# Designing a minibinder against the FAS1 domain of Arabidopsis fasciclin-like arabinogalactan protein 4

Target sequence: INVTAVLSSFPNLSSFSNLLVSSGIAAELSGRNSLTLLAVPNSQFSSASLDLTRRLPPSALADLLRFHVLLQFLSDSDLRRIPPSGSAVTTLYEASGRTFFGSGSVNVTRDPASGSVTIGSPATKNVTVLKLLETKPPNITVLTVDSLI

Starting binder, 82 residues: HSNEEQEEANELLAAYLRRMIRFFDRQKRLIRRELRRRRRRKERGEFGEEDEEETRELERKLRFAYRSSRELRRLLRDVERS

A model of the two together, with the target as the first chain:
């Protein structure tokens, strides 16, 4: 999947797209057929979060970005079917081969009352999905999130 | 004004570093436990070539977790002192 081509349709995702390219993650994704991106819009990149991306060691930045790549295509109906206890989804970090079993997963939860979707794990910050921005079944969904995970 | 922005940036980075340090520390504990279990199996003669390769892979992951944790702790100290 050419994630750069997909994201090029959304100028407000340019900072996130540039990070995927400069980190080598965009190239890593070219061999995958099914994924969901947790994209941070430019408006959600605080000066503090941009500073973080510049001060992290390159390998740590790449791993942070790998947590933003879910190795499963999640449709709108999939998100609506999430049970209250949540659904565990494998990230690109798990596929990196540097984790002990299951440590590279996130939990996707949905509040039944509001419909709000939250994503996180003990290794990440919890983030809230802002919008399902794009879906190209069965290959890719782009979700926007309120911060770096 | 810019001092407040730098303090906010330092706090965000420190929080991220602490989360990842805890993550790698947990990885170390889990891998060490598995290596102890495998060592006992090997002593009982229950260990083939595939098991040896998997053990070497776990040892590489353990080394990575140690190096990563140490690198992140060094950076965290720098952040907390700035």
């Amino acid at each position: 999947i050419n994630v750069t081509a997909v994201l090029s349709s959304f100028p407000n995702l340019s900072s996130f797209s540039n990070l995927l390219v400069s980190s080598g993650i965009a190239a890593e994704l070219s061999g995958r057929n099914s994924l969901t991106l947790l994209a941070v819009p430019n408006s959600q990149f605080s000066s503090a979060s941009l500073d973080l991306t510049r001060r992290l060691p390159p390998s740590a930045l790449a791993d942070l970005l790998r947590f933003h790549v879910l190795l499963q295509f999640l449709s709108d109906s999939d998100l609506r079917r999430i049970p209250p206890s949540g659904s565990a989804v494998t990230t690109l970090y798990e596929a990196s081969g540097r984790t002990f079993f299951g440590s590279g997963s996130v939990n996707v939860t949905r509040d039944p009352a509001s419909g709000s979707v939250t994503i996180g794990s003990p290794a990440t910050k919890n983030v809230t999905v802002l919008k399902l921005l794009e879906t190209k079944p069965p290959n890719i969904t782009v979700l926007t999130v309120d911060s770096l995970i | 004004h810019s001092n407040e922005e730098q303090e906010e940036a330092n706090e965000l980075l420190a929080a991220y570093l602490r989360r990842m340090i805890r993550f790698f520390d947990r990885q170390k504990r889990l891998i060490r436990r598995e290596l102890r279990r495998r060592r006992r199996r090997k002593e009982r003669g229950e260990f083939g070539e595939e098991d040896e390769e998997e053990t070497r892979e776990l040892e590489r992951k353990l080394r990575f977790a140690y190096r990563s944790s140490r690198e992140l702790r060094r950076l965290l100290r720098d952040v907390e002192r700035s």

The site on the target has a helical patch, including Ala48, Leu52, Arg55 and Leu64, with Leu56 and Pro57 in a connecting loop. Beside it lie loops carrying Arg98 to Ser103 and Pro122 to Lys125. The binder lays two helices across both regions. All structures and effects described here come from a predictive model, not from measurement, and real binding may differ.

Each variant is compared with the working design, the best so far. Replacements are always in the binder.

## Around the rim of the site

What does Arg19Gln do in the binder's first helix?

Result: It is predicted to weaken binding. Arginine lies against target Thr124 and Lys125, while glutamine keeps only Thr124, probably because it has less reach. Arg19 stays.

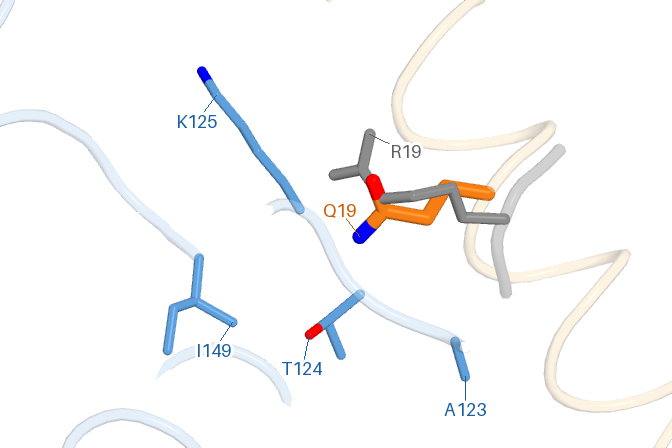
Arg19Gln beside target Thr124 and Lys125, with the old side chain gray, the new one orange and target residues blue. Throughout, dashed lines are the polar contacts of just the one model drawn; the text counts only contacts that most of the models share.

How does Phe64Val, in the second helix, fare?

Result: Predicted binding is about unchanged, and Phe64 stays. Valine only grazes target Arg98, where the ring rested, but a new hydrogen bond from binder Ser68 to that arginine may compensate.

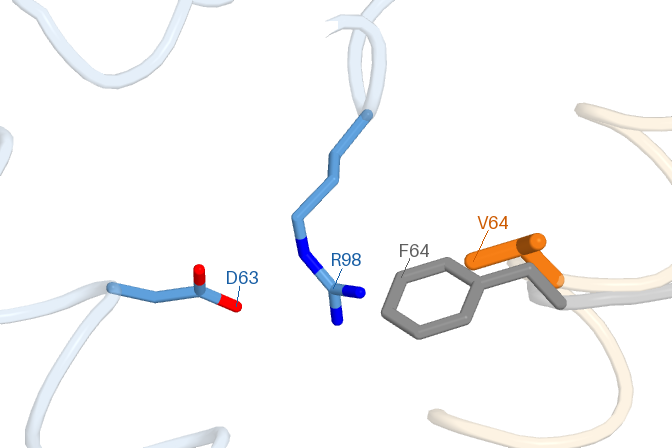
Phe64Val with target Asp63 and Arg98.

What follows from Glu8Val + Glu71Leu?

Result: The calculation shows no real preference, and neither is adopted. Position 8 still only brushes target Ala48, and position 71 still meets target Pro57. These nonpolar side chains find no new partners.

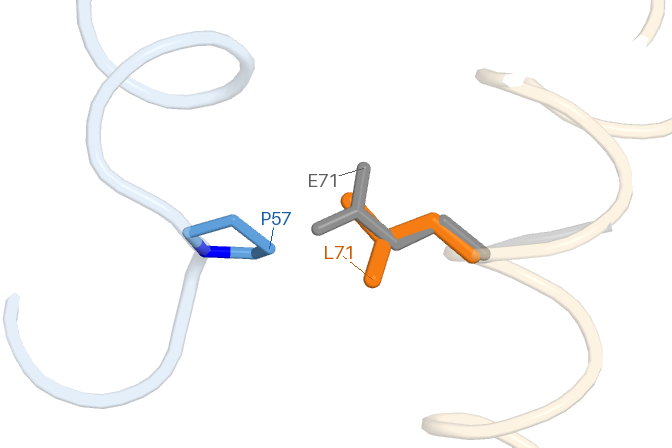
Glu71Leu next to target Pro57.

Does Glu34Asp make a difference?

Result: Predicted binding stays much the same. The shorter acid still reaches target Phe100, so the exact length seems unimportant. Glu34 is retained.

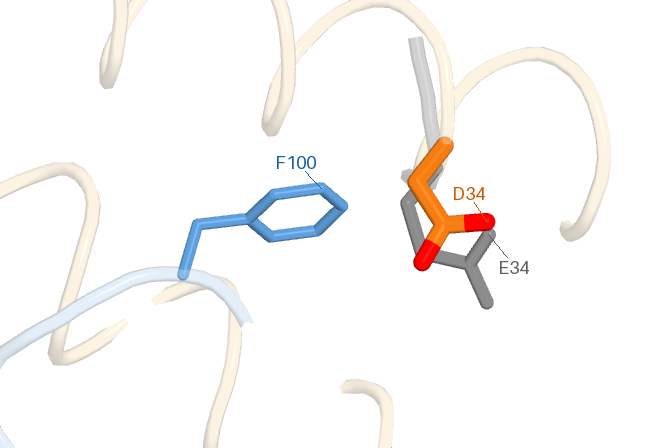
Glu34Asp next to target Phe100.

## The target's leucine patch and Phe100 loop

What happens with Leu13Ile + Phe64Pro?

Result: Predicted binding is greatly reduced, and the pair is dropped. Isoleucine keeps target Leu52 and Arg55 but misses Leu56, while proline has no stable contact. Binder Leu12 and Leu30 also lose target Leu52 and Phe100, respectively. Proline may distort the second helix, though neither replacement is tested alone.

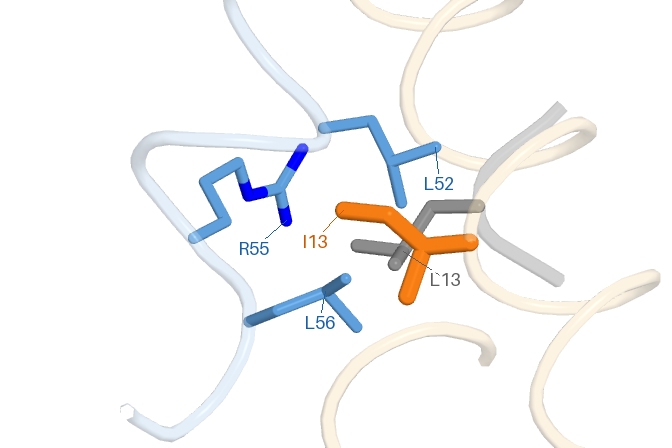
Leu13Ile among target Leu52, Arg55 and Leu56.

What is the effect of Gln27Glu?

Result: It is predicted to strengthen binding, and Glu27 enters the working design. Both side chains rest against target Phe100 and hydrogen-bond to its backbone and to target Ser103, so the contacts alone do not explain the gain. A charged carboxylate may accept those bonds more strongly than an amide of the same length.

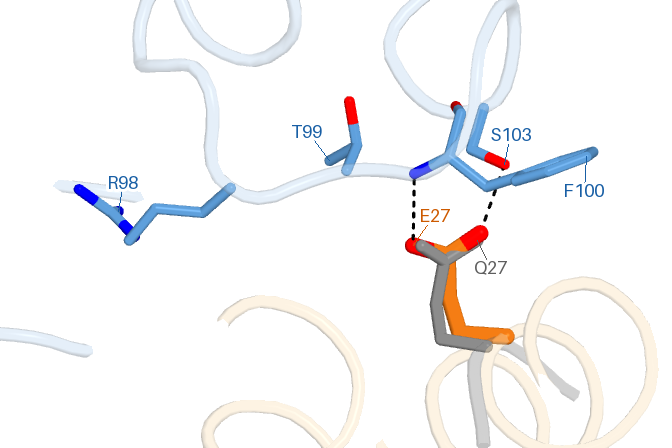
Gln27Glu with target Arg98, Thr99, Phe100 and Ser103.

How does Leu13Met compare?

Result: This variant is predicted to bind worse, so Leu13 stays. Methionine still meets target Leu52, Arg55 and Leu56, but binder Glu27 no longer nestles against target Phe100, and binder Glu71 leaves target Pro57. The longer side chain may shift how the binder sits.

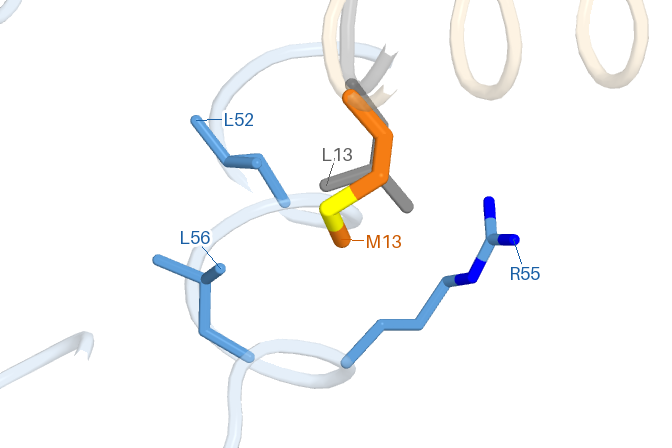
Leu13Met among target Leu52, Arg55 and Leu56.

What about Tyr16Phe + Glu27Asp?

Result: The pair is strongly disfavored by the calculation and is set aside. Phenylalanine preserves the contacts with target Leu52, Leu56 and Leu64. Aspartate still bonds to target Ser103 but loses Phe100 entirely, suggesting that it is too short, although the effects cannot be separated. Elsewhere, binder Leu13 loses target Leu52 and binder Leu72 gains target Pro57.

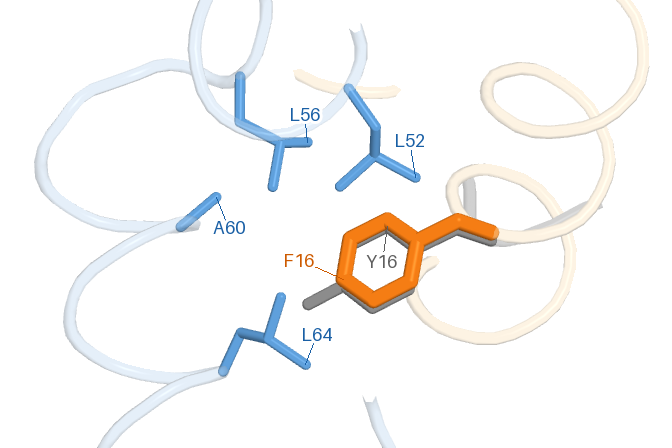
Tyr16Phe facing target Leu52, Leu56 and Leu64.

How does Glu27Tyr + Phe64Trp turn out?

Result: Predicted binding is reduced, and neither is kept. Tyrosine lies against target Thr99 and Phe100 and bonds to the Arg98 backbone, giving up glutamate's hydrogen bonds. Tryptophan stays on target Arg98, and binder Leu30 gains target Phe101. The new contacts apparently fail to make up for the old, though either replacement could contribute.

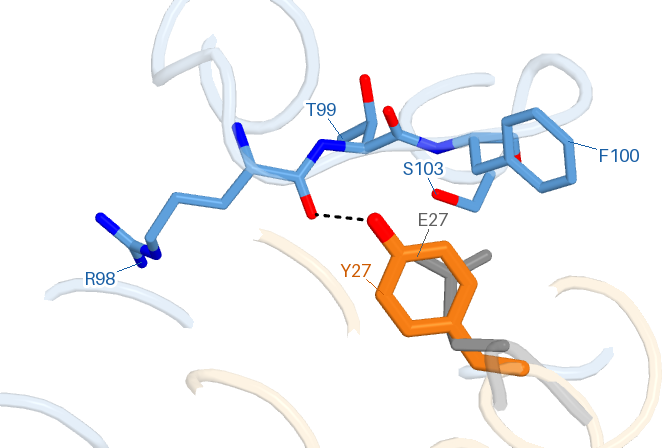
Glu27Tyr with target Arg98, Thr99, Phe100 and Ser103.

What does Leu13Val + Phe64Asn do?

Result: It is predicted to weaken binding sharply and is discarded. Valine falls short of target Leu56, and asparagine has no lasting contact. Binder Lys61 no longer lies along target Arg98 and Thr99, and binder Glu71 loses target Pro57. Together, the smaller side chains seem to loosen the fit of both helices.

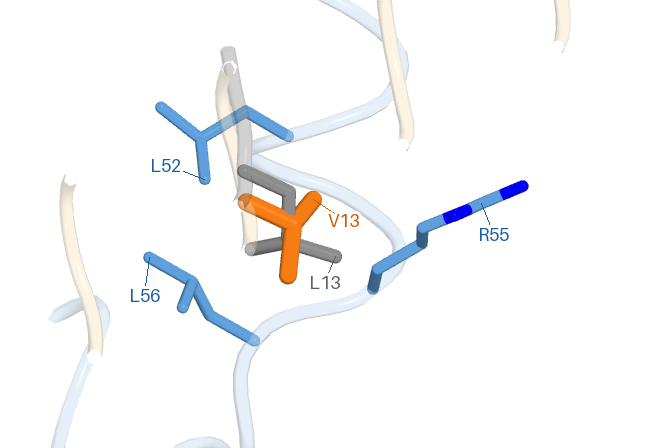
Leu13Val among target Leu52, Arg55 and Leu56.

How does the design respond to Glu27Val?

Result: It is predicted to bind far worse, so Glu27 stays. Valine only skims target Ser103, and its short, nonpolar side chain cannot hydrogen-bond to the loop, the likely cause. Binder Leu30 gains target Phe101, while binder Lys61 slips off target Arg98.

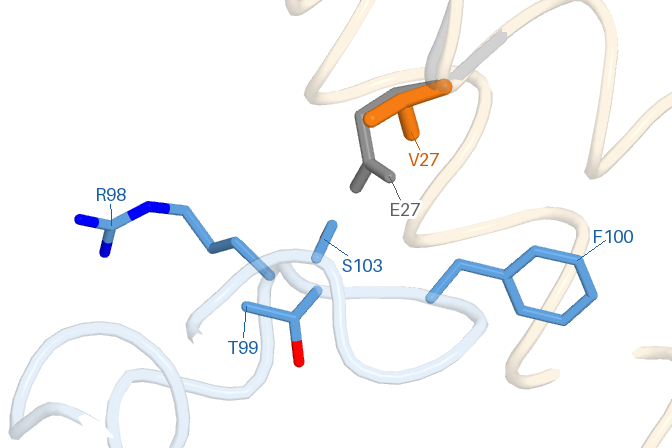
Glu27Val with target Phe100 and Ser103.

What comes of Leu12Met?

Result: Predicted binding is essentially unchanged, and the variant is not adopted. Methionine keeps target Ala48 and Ser49 but gives up Leu52, apparently at little cost.

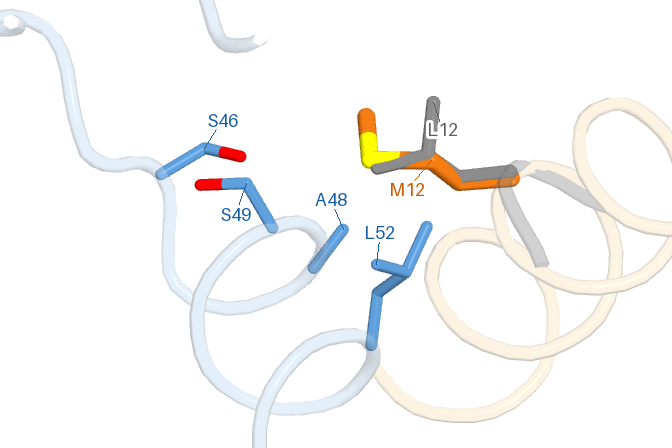
Leu12Met beside target Ala48, Ser49 and Leu52.

And Gln6Ala + Leu13Met?

Result: The pair is disfavored by the calculation and is left behind. Alanine loses a faint contact with target Arg55. Methionine keeps leucine's partners, but binder Glu71 again leaves target Pro57. This resembles Leu13Met alone, suggesting that Gln6Ala matters little.

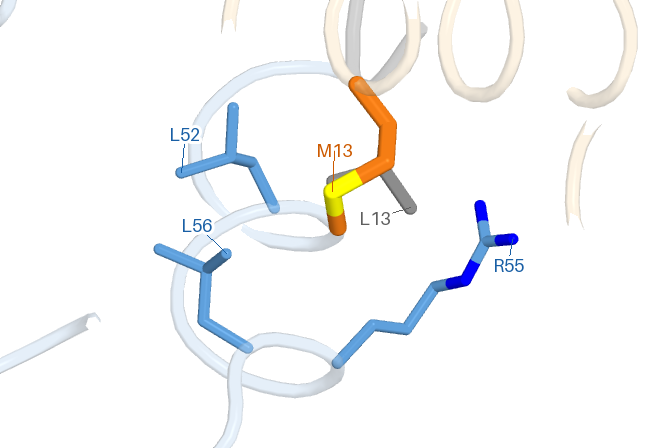
Leu13Met with target Leu52, Arg55 and Leu56.

What is predicted for Glu27Leu + Leu75Gly?

Result: Predicted binding is much reduced, and neither is carried forward. Leucine touches target Phe100 without hydrogen bonds. Glycine, which tends to destabilize helices, loses light contacts with target Arg55 and Pro57. Binder Lys61 stops resting on target Arg98 and Thr99, while binder Leu30 picks up target Phe101.

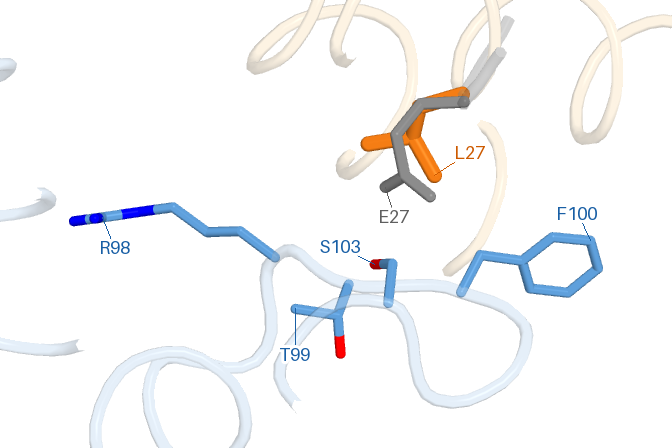
Glu27Leu with target Arg98, Thr99, Phe100 and Ser103.

What does Glu27Leu do alone?

Result: It is predicted to weaken binding greatly even with Leu75 intact, so Glu27 remains. Contact with target Phe100 survives while the hydrogen bonds vanish, which suggests that nonpolar contact cannot substitute for them.

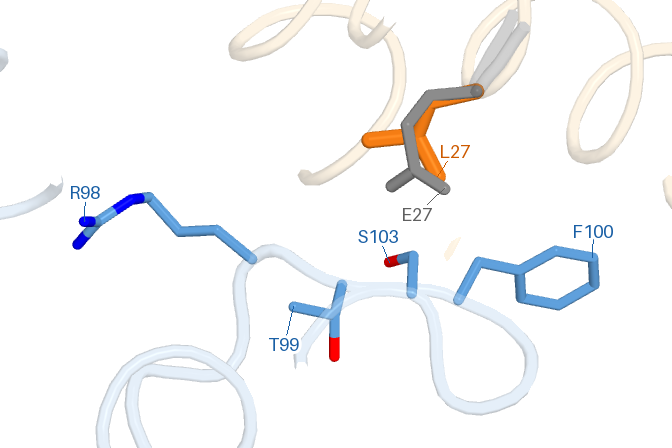
Glu27Leu beside target Phe100 and Ser103.

## Near target Ala48 and Arg98

How does Leu12Tyr + Phe64Tyr fare?

Result: Predicted binding is improved, and both join the working design. Tyr12 covers target Ala48, Ser49 and Leu52, as leucine did. Tyr64 keeps a ring against target Arg98 and adds a hydrogen bond to target Asp63, which phenylalanine's side chain cannot make. That bond plausibly helps, but no variant isolates either tyrosine.

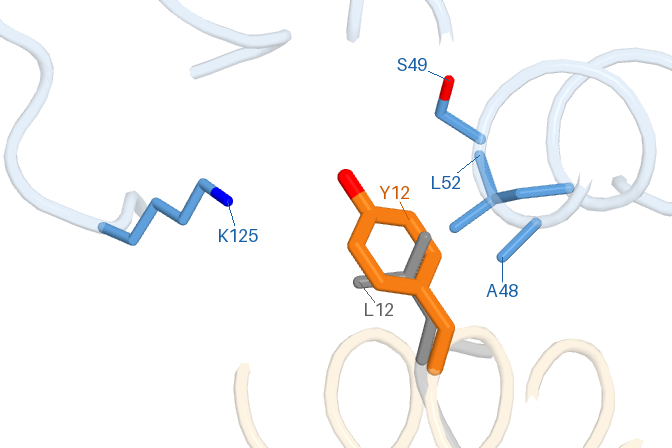
Leu12Tyr with target Ala48, Ser49, Leu52 and Lys125.

What happens with Ala9Met + Leu30Lys?

Result: The variant is predicted to bind about equally well and is not kept. Methionine adds target Ser47 to Ala48 and Asp51. Lysine maintains the contact with target Phe100, probably through its hydrocarbon stem.

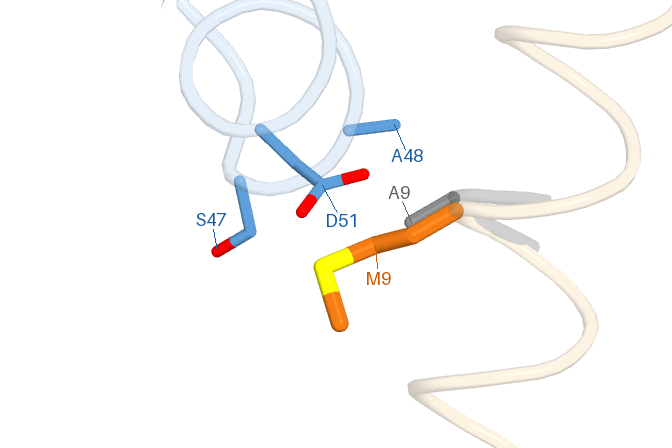
Ala9Met beside target Ser47, Ala48 and Asp51.

What follows from Glu8Tyr + Lys61Tyr?

Result: Predicted binding barely moves, so the working design stands. Tyr8 settles against target Ala48. Tyr61 trades target Arg98 and Thr99 for contact and a hydrogen bond with target Tyr93, while binder Glu34 loses target Phe100. Gains and losses may cancel.

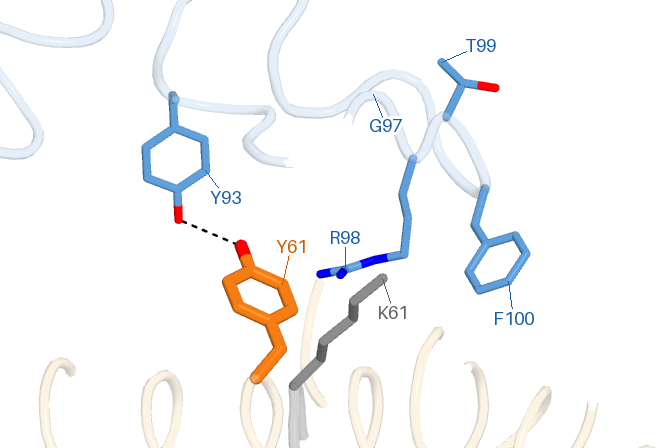
Lys61Tyr with target Tyr93, Arg98 and Thr99.

## The whole interface

The best design carries Leu12Tyr + Gln27Glu + Phe64Tyr. It is predicted to bind far better than the starting binder, and its interface is modelled with confidence.

Final sequence: HSNEEQEEANEYLAAYLRRMIRFFDREKRLIRRELRRRRRRKERGEFGEEDEEETRELERKLRYAYRSSRELRRLLRDVERS

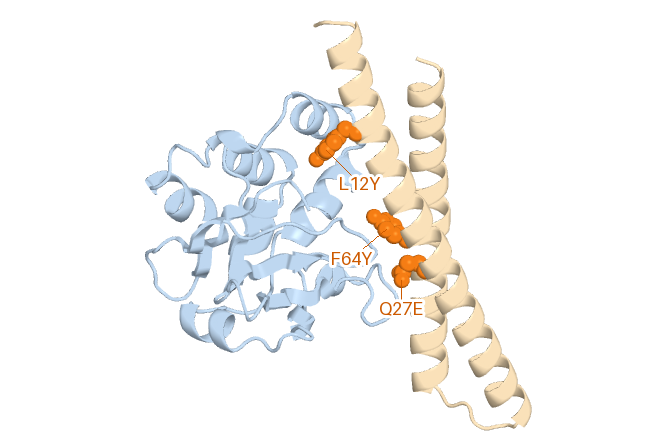
The final complex, with the target pale blue, the binder pale orange and side chains that differ from the start as orange spheres.

The predictions most clearly favor glutamate at binder position 27, where it reaches both the backbone of target Phe100 and target Ser103. Binder Leu30, Ile31 and Leu58 gather around that phenylalanine. On the leucine patch, the favored design has leucine at 13 and an aromatic ring at 16, while arginine is preferred to glutamine at 19. Tyrosines at 12 and 64 are favored as a pair, the latter linking target Arg98 and Asp63.

The replacements tried at binder positions 8, 9, 30, 34, 61 and 71, mostly in pairs, make little predicted difference. The calculations argue against valine or leucine at 27 and methionine at 13. On evidence from pairs alone, they also discourage aspartate or tyrosine at 27, isoleucine or valine at 13, and proline or asparagine at 64.